Swapping side chains on a minibinder for an archaeal glutamine amidotransferase domain

The surface the binder covers is made mostly of loops, edged by helix and strand, and mixes aromatic rings with charged side chains. It belongs to a CobB/CobQ-like glutamine amidotransferase domain-containing protein from Euryarchaeota. All structures and binding outcomes here come from a prediction model, not from measurement.

Target: MTGRVGIIWDSPTMFTRLIEDCGFTAELVTPHLLAAPFFRRTFSSVIIPGGFANPAYSSVIPALRACEGRIRRFIQGGGTLIAFGAGIDRPDVYDWLPVIIQYRFGFSEGKPEDRDDHPLNCIIEDYPETISIDGDFQIPDTETDAHIQGYRPDKQGPAVRMRMRGAPVLVEYSLGAGRIILTSLHEYPSRRFLRDICRTEGETLL

Starting binder, 77 residues: MDKEWILRKAMMDVKYDVRRDRLPENFDALVEATRERLREYNTRNHDERFSEEEIDDVVEEFKEKSPEFVRRYRRRR

A model of the two together, with the target as the first chain:
């Protein structure tokens, strides 16, 4: 099983090692490459590490916003996008995705209560008494209202896969042939999770 | 600079290495691995650096804010 995983970040990250430990190929996609008009790569999945919207840690958010169409087409074509917690206390930091979701920044630890019985919950390998989050999500009623879901007829979700203290911390959408996974978990994903989501039956153009 | 973010990232890296059997599961080793990662941050960040005193303060703050981590490894040792 092979697969190419794009990591959108300014410089190499621990995700390179995580991905390679699973047997996949990791490729760094810097903001300059992502924004370049002739940059073309195929991936099974793309990872946006935690802290992506905090200018103290990365400069990727302007490129994500400039490339929202490319990102949308990647997902619609079968790609999996995984974004971790944005790392700044601003609700609109996921506006580069075709979803309506808000983010509240704040570190805490707690029990991973109220998770559904879904394969994505393997993201935590061994569930300890407490896990760390860097925030939580708010999903406005407008995103779940059936009367307005029709503006993206190929979109399904949000599906809240895990909550902490009643707030979503792991959320999934499907869009076309692909999916979007958003998480404020401040933990590296398990090997099982990465093998499952980065495994490819085909790579998709970013 | 958000020192809490950097510390938590260092601890994520340490936890990963422990789960992969690349680092032993004892408290002193975990503390020293965390210090090493904070010093690594210093080498990559030309504009802002942790002093050795600041590294000590950040590590102590982590111990206070991560009772499961401290309690878990203390009980093993």
């Amino acid at each position: 099983m092979t697969g190419r995983v794009g990591i959108i970040w300014d410089s190499p990250t621990m995700f390179t090692r995580l991905i390679e430990d699973c047997g996949f190929t990791a490729e760094l996609v810097t903001p300059h490459l992502l924004a370049a008009p002739f940059f073309r790569r195929t991936f099974s999945s793309v990872i946006i590490p935690g802290g992506f919207a905090n200018p103290a840690y990365s400069s990727v958010i302007p490129a994500l916003r400039a490339c929202e169409g490319r990102i949308r087409r990647f997902i619609q074509g079968g790609g999996t996008l995984i974004a971790f917690g944005a790392g700044i206390d601003r609700p609109d930091v996921y506006d580069w995705l075709p979803v309506i979701i808000q983010y509240r920044f704040g570190f805490s630890e707690g029990k991973p209560e109220d998770r559904d019985d879904h394969p994505l919950n393997c993201i935590i390998e061994d569930y300890p008494e407490t896990i760390s989050i860097d925030g939580d999500f708010q999903i406005p009623d407008t995103e779940t209202d059936a009367h307005i879901q029709g503006y993206r007829p190929d979109k399904q979700g949000p599906a809240v896969r895990m909550r902490m203290r009643g707030a979503p911390v792991l959320v999934e959408y499907s869009l076309g042939a692909g999916r979007i996974i958003l998480t404020s978990l401040h933990e590296y994903p398990s090997r099982r999770f990465l093998r499952d989501i980065c495994r490819t039956e085909g790579e998709t153009l970013l | 600079m958000d020192k809490e973010w950097i510390l938590r990232k260092a601890m994520m890296d340490v936890k990963y290495d422990v789960r992969r059997d690349r680092l032993p599961e004892n408290f002193d080793a975990l503390v020293e691995a965390t210090r090493e990662r904070l010093r690594e941050y210093n080498t990559r960040n030309h504009d802002e650096r942790f002093s050795e005193e600041e590294i000590d303060d950040v590590v102590e703050e982590f111990k206070e804010k991560s009772p499961e981590f401290v309690r878990r490894y203390r009980r093993r040792r």

Each design is built from and compared with the parent, meaning the best design so far.

1. Q: If p.Arg8Lys/p.Asp13Gln/p.Tyr16Gly/p.Glu68Gln goes into the binder, is the predicted complex more or less stable? A: Far less stable. In the parent, binder Arg8 forms a salt bridge with target Glu109, Asp13 hydrogen-bonds to target Tyr188, Tyr16 covers target Met14, Leu18 and Tyr188, and Glu68 touches target Thr130. The new design has no reliable placement. Glycine removes a ring and favors helices poorly, but any of the swaps could contribute.

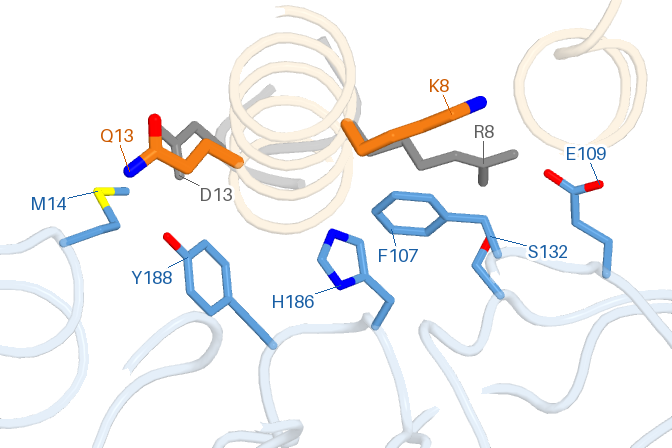
Swaps p.Arg8Lys/p.Asp13Gln overlaid on the parent's pose near target Glu109 and Tyr188, with old side chains gray, new ones orange and target residues blue. In every panel, a dashed line is a polar contact in that particular model; the text counts only contacts that most of the models share.

2. Q: Say we engineer in p.Asp2Glu/p.Arg8Tyr. Gain, loss, or no real change in predicted binding? A: A large loss. Binder Asp2 has a backbone hydrogen bond with target Tyr57, while Arg8 lies against target Phe107 and His186. With both swapped, the model cannot settle on a pose. Tyrosine's inability to form a salt bridge with target Glu109 is a plausible, unisolated cause.

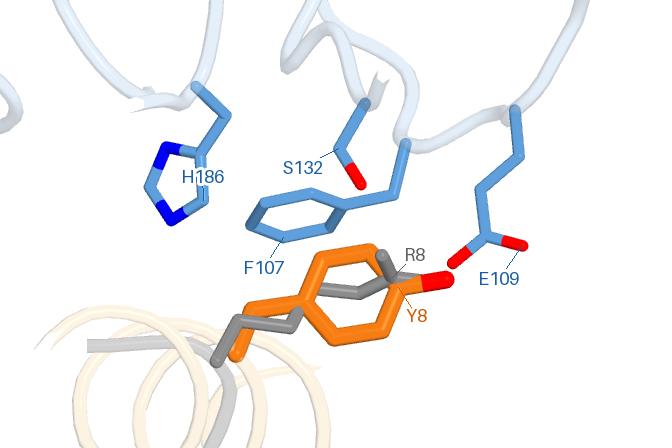
Swap p.Arg8Tyr beside target Phe107, Glu109 and His186.

3. Q: Is p.Asp13Val predicted to be a gain-of-affinity swap? A: No, predicted affinity falls sharply. Binder Asp13, in the first helix, touches target Met14 and hydrogen-bonds to target Tyr188. Valine's side chain cannot make that bond, and no dependable complex emerges. This single swap suggests that the polar contact matters.

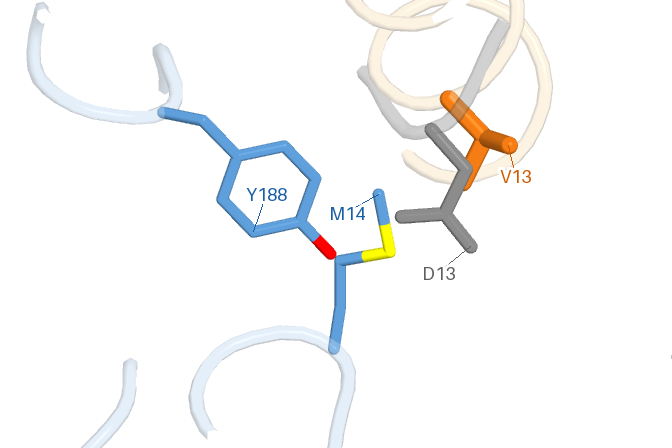
Swap p.Asp13Val beside target Met14 and Tyr188.

4. Q: With p.Met12Asp, is the modelled complex more or less stable? A: Much less stable. Binder Met12 rests on target His186, Glu187 and Tyr188, whereas the aspartate design docks unconvincingly. Aspartate is probably too short to cover this stretch, and its charge may repel target Glu187.

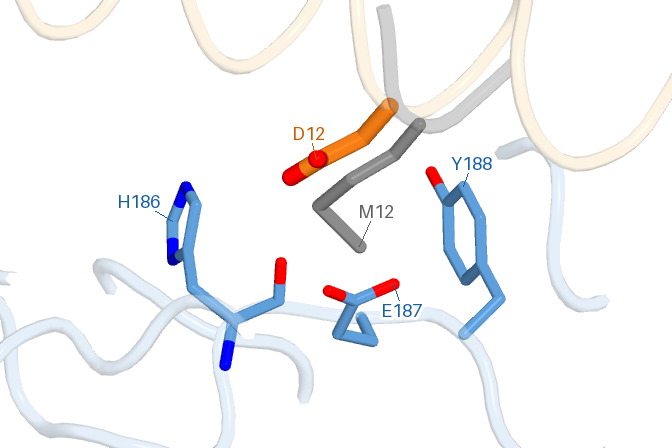
Swap p.Met12Asp beside target His186, Glu187 and Tyr188.

5. Q: Say we introduce p.Glu4Trp/p.Arg8Tyr/p.Asp13Glu/p.Arg19Gln. Gain, loss, or no real change in expected binding? A: A large loss. In the parent, binder Glu4 leans on target Phe107 and Arg19 grazes target Glu125. The new pose is too uncertain to read. Disturbing the polar contacts of binder Arg8 and Asp13 may be responsible, but the four effects cannot be separated.

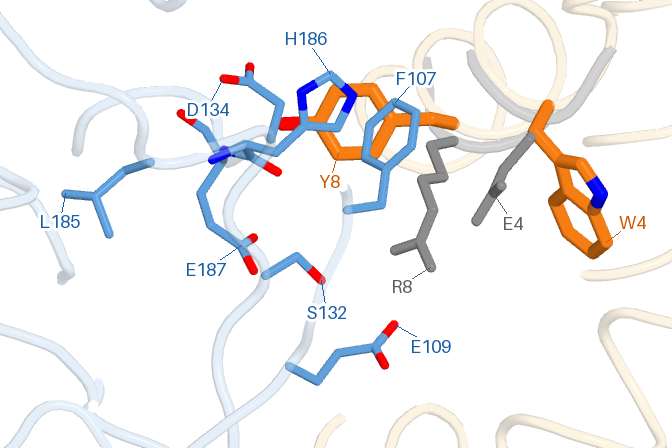
Swaps p.Glu4Trp/p.Arg8Tyr overlaid on the parent's pose near target Phe107, Glu109 and His186.

6. Q: Does p.Asp2His/p.Lys9Asn/p.Arg20Gln/p.Glu68Asp raise predicted affinity? A: Yes, it improves. Binder His2 both hydrogen-bonds to and packs against target Tyr57. Asn9 bonds to target His186, where lysine bonds to target Tyr188. Gln20 gives up a salt bridge with target Asp21 but removes a positive charge near target Arg191. Asp68 still touches target Thr130, now near the like-charged target Glu129, and binder Met1 reaches target Phe105. Better packing and relief at position 20 may both help. This design becomes the parent.

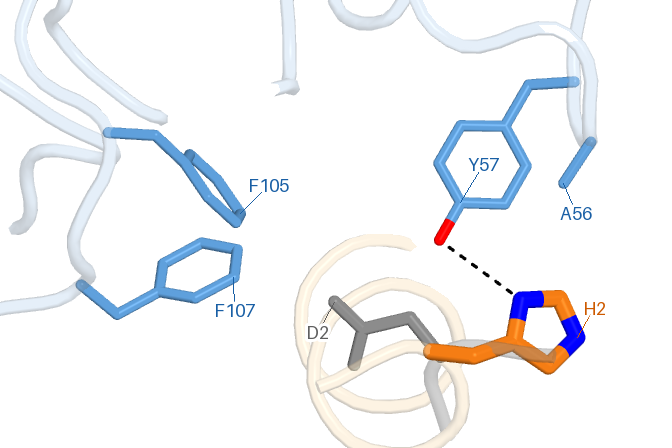
Swap p.Asp2His beside target Tyr57, Phe105 and Phe107.

7. Q: If p.Arg76His goes in, is the predicted complex more or less stable? A: About equally stable. Binder Arg76, late in the third helix, only brushes target Asp126, and histidine makes no lasting contact. Binder Arg19 also loses a hydrogen bond to the backbone of target Pro189. Neither contact seems important, and the parent stays.

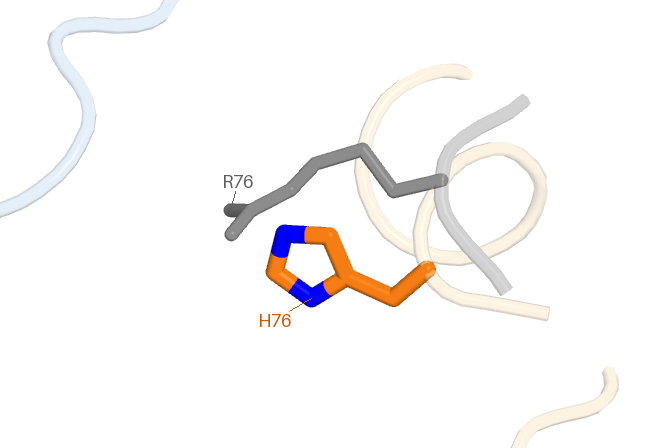
Swap p.Arg76His, with the old binder overlaid on the new pose and no target residue close enough to draw.

8. Q: Say we try p.Glu4Pro/p.Tyr16Trp. Gain, loss, or no real change in modelled binding? A: A large loss. Binder Glu4 normally touches target Phe107, and Tyr16 hydrogen-bonds to target Asp21. No trustworthy pose remains. Proline may distort the first helix, or tryptophan, larger and without the hydroxyl, may fit poorly.

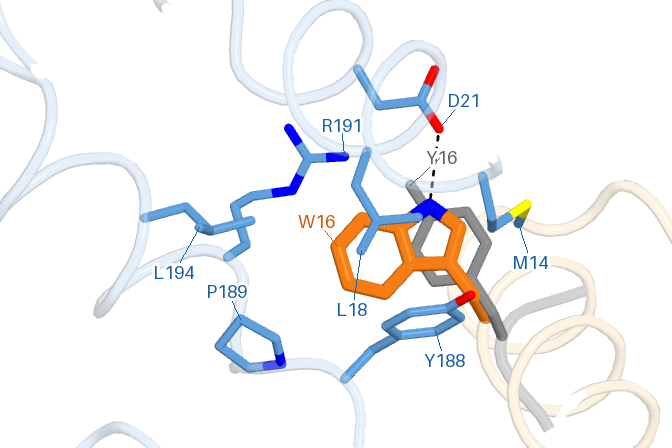
Swap p.Tyr16Trp beside target Met14, Leu18, Asp21 and Tyr188.

9. Q: Is p.Arg72Ala expected to increase affinity? A: No, predicted affinity is about unchanged. Shortening binder Arg72 removes its contact with target Pro128. Meanwhile, binder Arg19 trades its bond to target Pro189 for packing against target Asp126 and Tyr127. This third-helix contact looks dispensable, and the parent is retained.

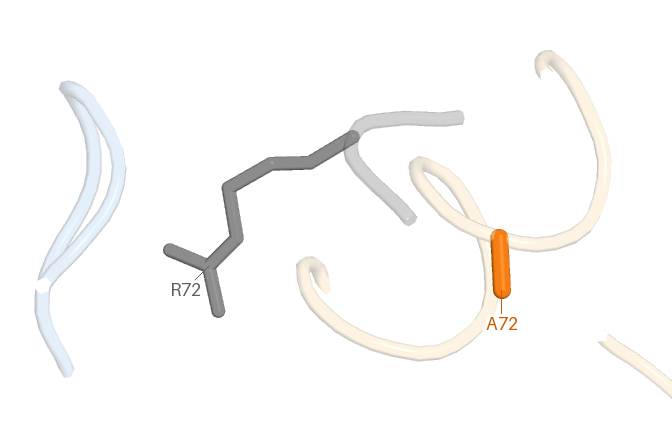
Swap p.Arg72Ala, with the old binder overlaid on the new pose and no target residue within drawing range.

10. Q: With p.Gln20Phe, is the computed complex more or less stable? A: Less stable. Binder Gln20 only skims target Asp21, while phenylalanine packs against target Arg191. The bond from binder Arg19 to target Pro189 disappears, but it also does so in designs that hold level. More likely, a nonpolar ring suits this charged edge poorly.

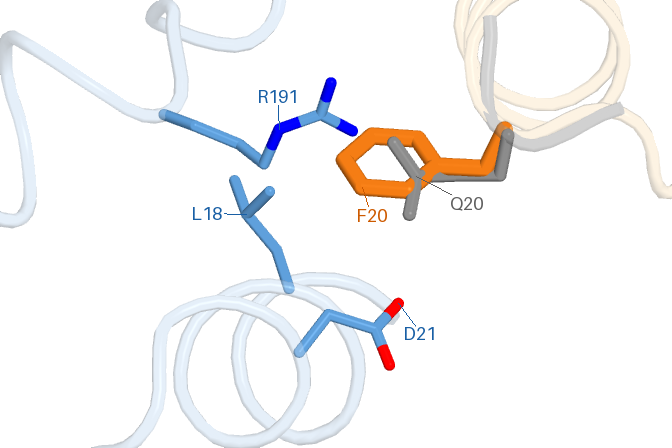
Swap p.Gln20Phe beside target Leu18, Asp21 and Arg191.

11. Q: Say we make p.Lys15Ser/p.Arg22Tyr. Gain, loss, or no real change in predicted binding? A: A loss. Binder Ser15 cannot reach target Glu187, lysine's salt-bridge partner. In the loop after the first helix, Tyr22 packs against target Arg17 without arginine's repulsion, but has only a hydrogen bond to target Asp21. Binder Arg19 again releases target Pro189. Losing two salt bridges may outweigh the new packing.

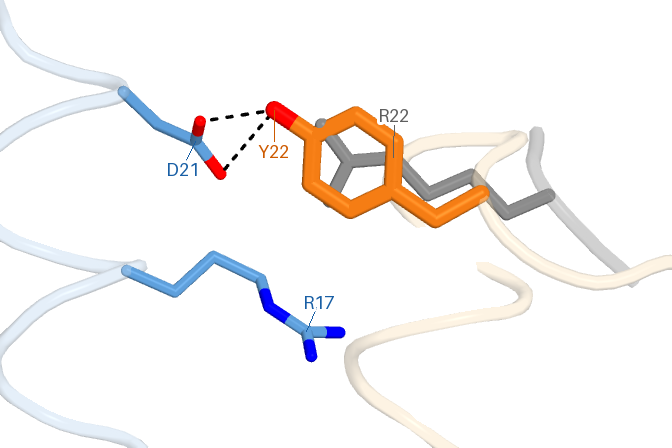
Swap p.Arg22Tyr beside target Arg17 and Asp21.

12. Q: Is p.Val70Ala a gain-of-affinity swap in the model? A: Yes, predicted affinity improves. Neither side chain at this third-helix position holds a contact with the target. Elsewhere, binder Arg19 leaves target Pro189 for a salt bridge with target Asp126, and binder Arg22 packs against target Arg17. The effect appears indirect, perhaps through alanine's preference for helices. This design is the new parent.

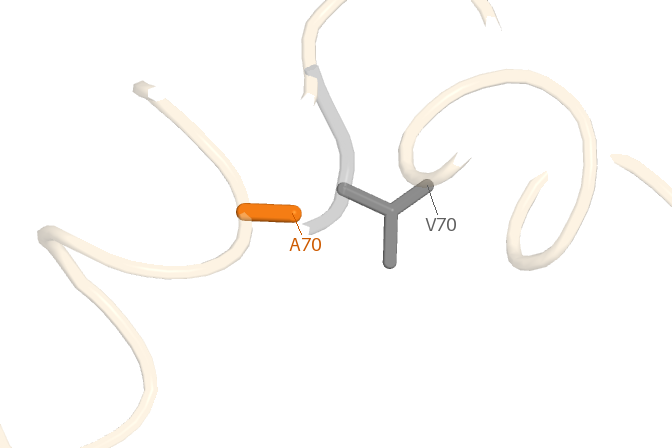
Swap p.Val70Ala, with no target residue near enough to show.

13. Q: If p.Trp5His/p.Arg8Leu/p.Asp13Met/p.Gln20Lys goes in, is the predicted complex more or less stable? A: Far less stable. Binder Trp5 nestles among target Gly50, Gly51, Tyr57, Gly87, Phe105, Phe107, Asp134 and His186, a pocket that histidine would probably underfill. The other swaps remove polar groups at binder positions 8 and 13 and return positive charge near target Arg191. No credible pose results, and no one swap can be blamed.

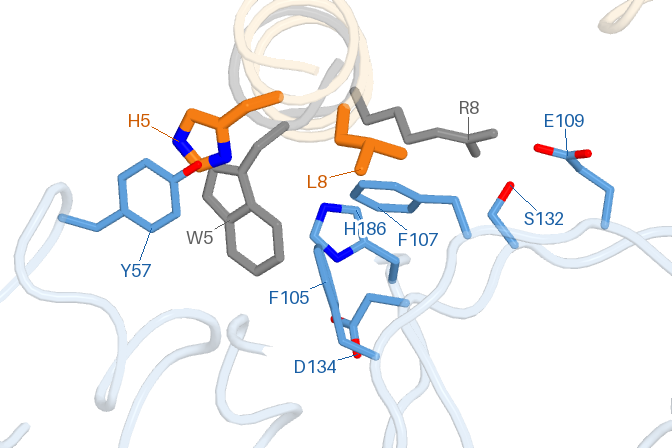
Swaps p.Trp5His/p.Arg8Leu overlaid on the parent's pose near target Tyr57, Phe105, Phe107 and Glu109.

14. Q: Say we engineer in p.Arg8Tyr/p.Met12Tyr. Gain, loss, or no real change in computed binding? A: A large loss. Rings replace two flexible binder side chains that both lie against target His186, and the placement becomes unreliable. Crowding, or losing the salt bridge to target Glu109, could explain it.

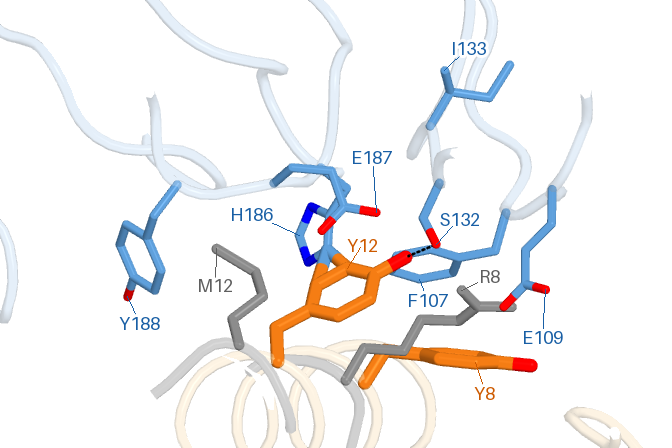
Swaps p.Arg8Tyr/p.Met12Tyr near target Phe107, Glu109, His186 and Tyr188.

15. Q: Does p.Met12Arg/p.Ser66Ala increase predicted affinity? A: Yes, it improves. Like methionine, binder Arg12 covers target His186, Glu187 and Tyr188, and its charge may suit the glutamate. Position 66 stays off the interface. In the binder's second helix, Glu40, Tyr41 and Arg44 now engage target Ser11, Tyr57 and Asp10, respectively. Binder Arg19 leaves target Asp126, and binder Asp68 no longer sits near target Glu129. Either swap could be responsible, and both carry forward.

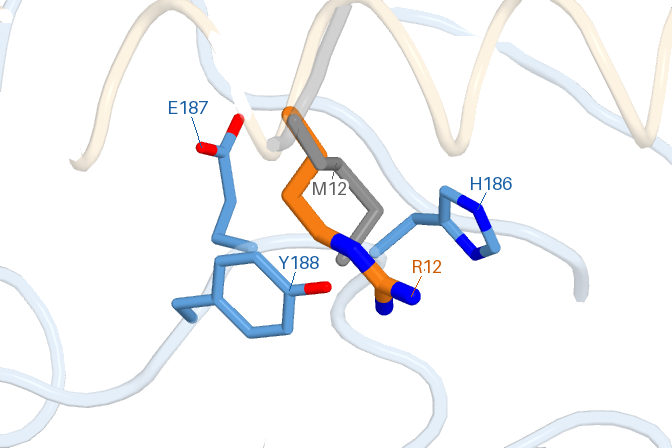
Swap p.Met12Arg beside target His186, Glu187 and Tyr188.

16. Q: With p.Arg37Leu, is the modelled complex more or less stable? A: About equally stable. Binder Arg37, in the second helix, makes glancing contact with target Tyr188, and leucine keeps none. There seems to be little to lose here, and the parent stands.

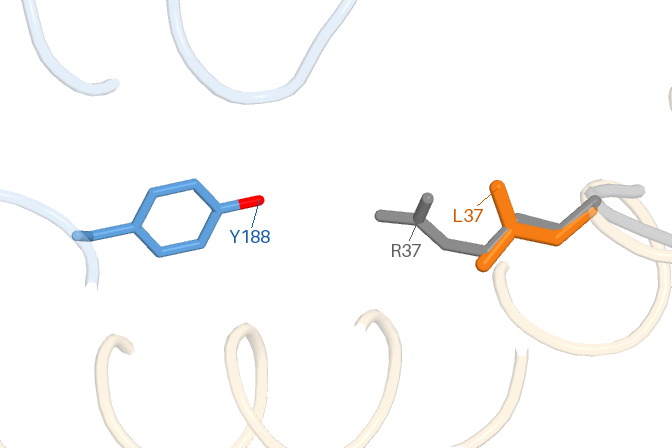
Swap p.Arg37Leu near target Tyr188.

17. Q: Say we introduce p.Phe27Tyr. Gain, loss, or no real change in predicted binding? A: A large loss. Neither ring has a steady target contact, yet the pose shifts. Binder Arg19, Glu40 and Tyr41 lose their holds on the target's Tyr188 backbone, Ser11 and Tyr57, while binder Arg37 approaches the like-charged target Arg17. The added hydroxyl may upset how the second helix packs within the binder.

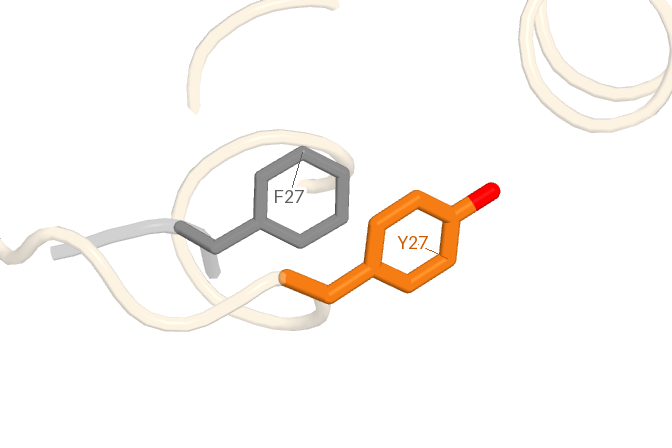
Swap p.Phe27Tyr, with the old binder overlaid on the new pose and no target residue close enough to draw.

Design 15 is the best overall, with a confidently modelled interface and far better predicted binding than the start. It carries p.Asp2His/p.Lys9Asn/p.Met12Arg/p.Arg20Gln/p.Ser66Ala/p.Glu68Asp/p.Val70Ala.

Final binder: MHKEWILRNAMRDVKYDVRQDRLPENFDALVEATRERLREYNTRNHDERFSEEEIDDVVEEFKEKAPDFARRYRRRR

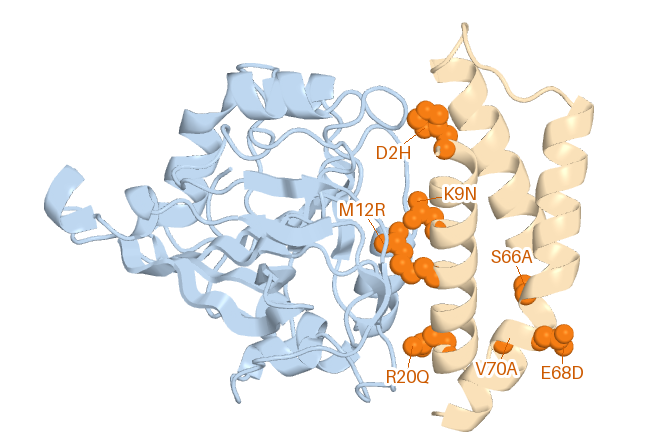
The whole final complex, with the target pale blue, the binder pale orange and side chains that differ from the start as orange spheres.

The predictions favor an interface carried by the binder's first helix. Trp5 fills the target's aromatic, glycine-lined pocket, and Tyr16 covers target Met14, Leu18 and Tyr188. Positive Arg8 and Lys15 pair with target Glu109 and Glu187. These four are changed only in combinations, so their individual importance is inferred. Single swaps support aspartate over valine at 13, facing target Tyr188, and a long side chain over aspartate at 12, where methionine and arginine both fit.

Around this core, the favored binder has histidine at 2, asparagine at 9 and neutral, polar glutamine at 20, which finally hydrogen-bonds to target Arg191. Its Asp17 pairs with target Arg17, and Glu40, Tyr41 and Arg44 add a second patch of contact. Away from the interface, the predictions prefer alanine at binder position 70 and show little concern for arginine at 37, 72 or 76. They argue against negative charge at 12, hydrophobic swaps at 13 and 20, and tyrosine in place of Phe27.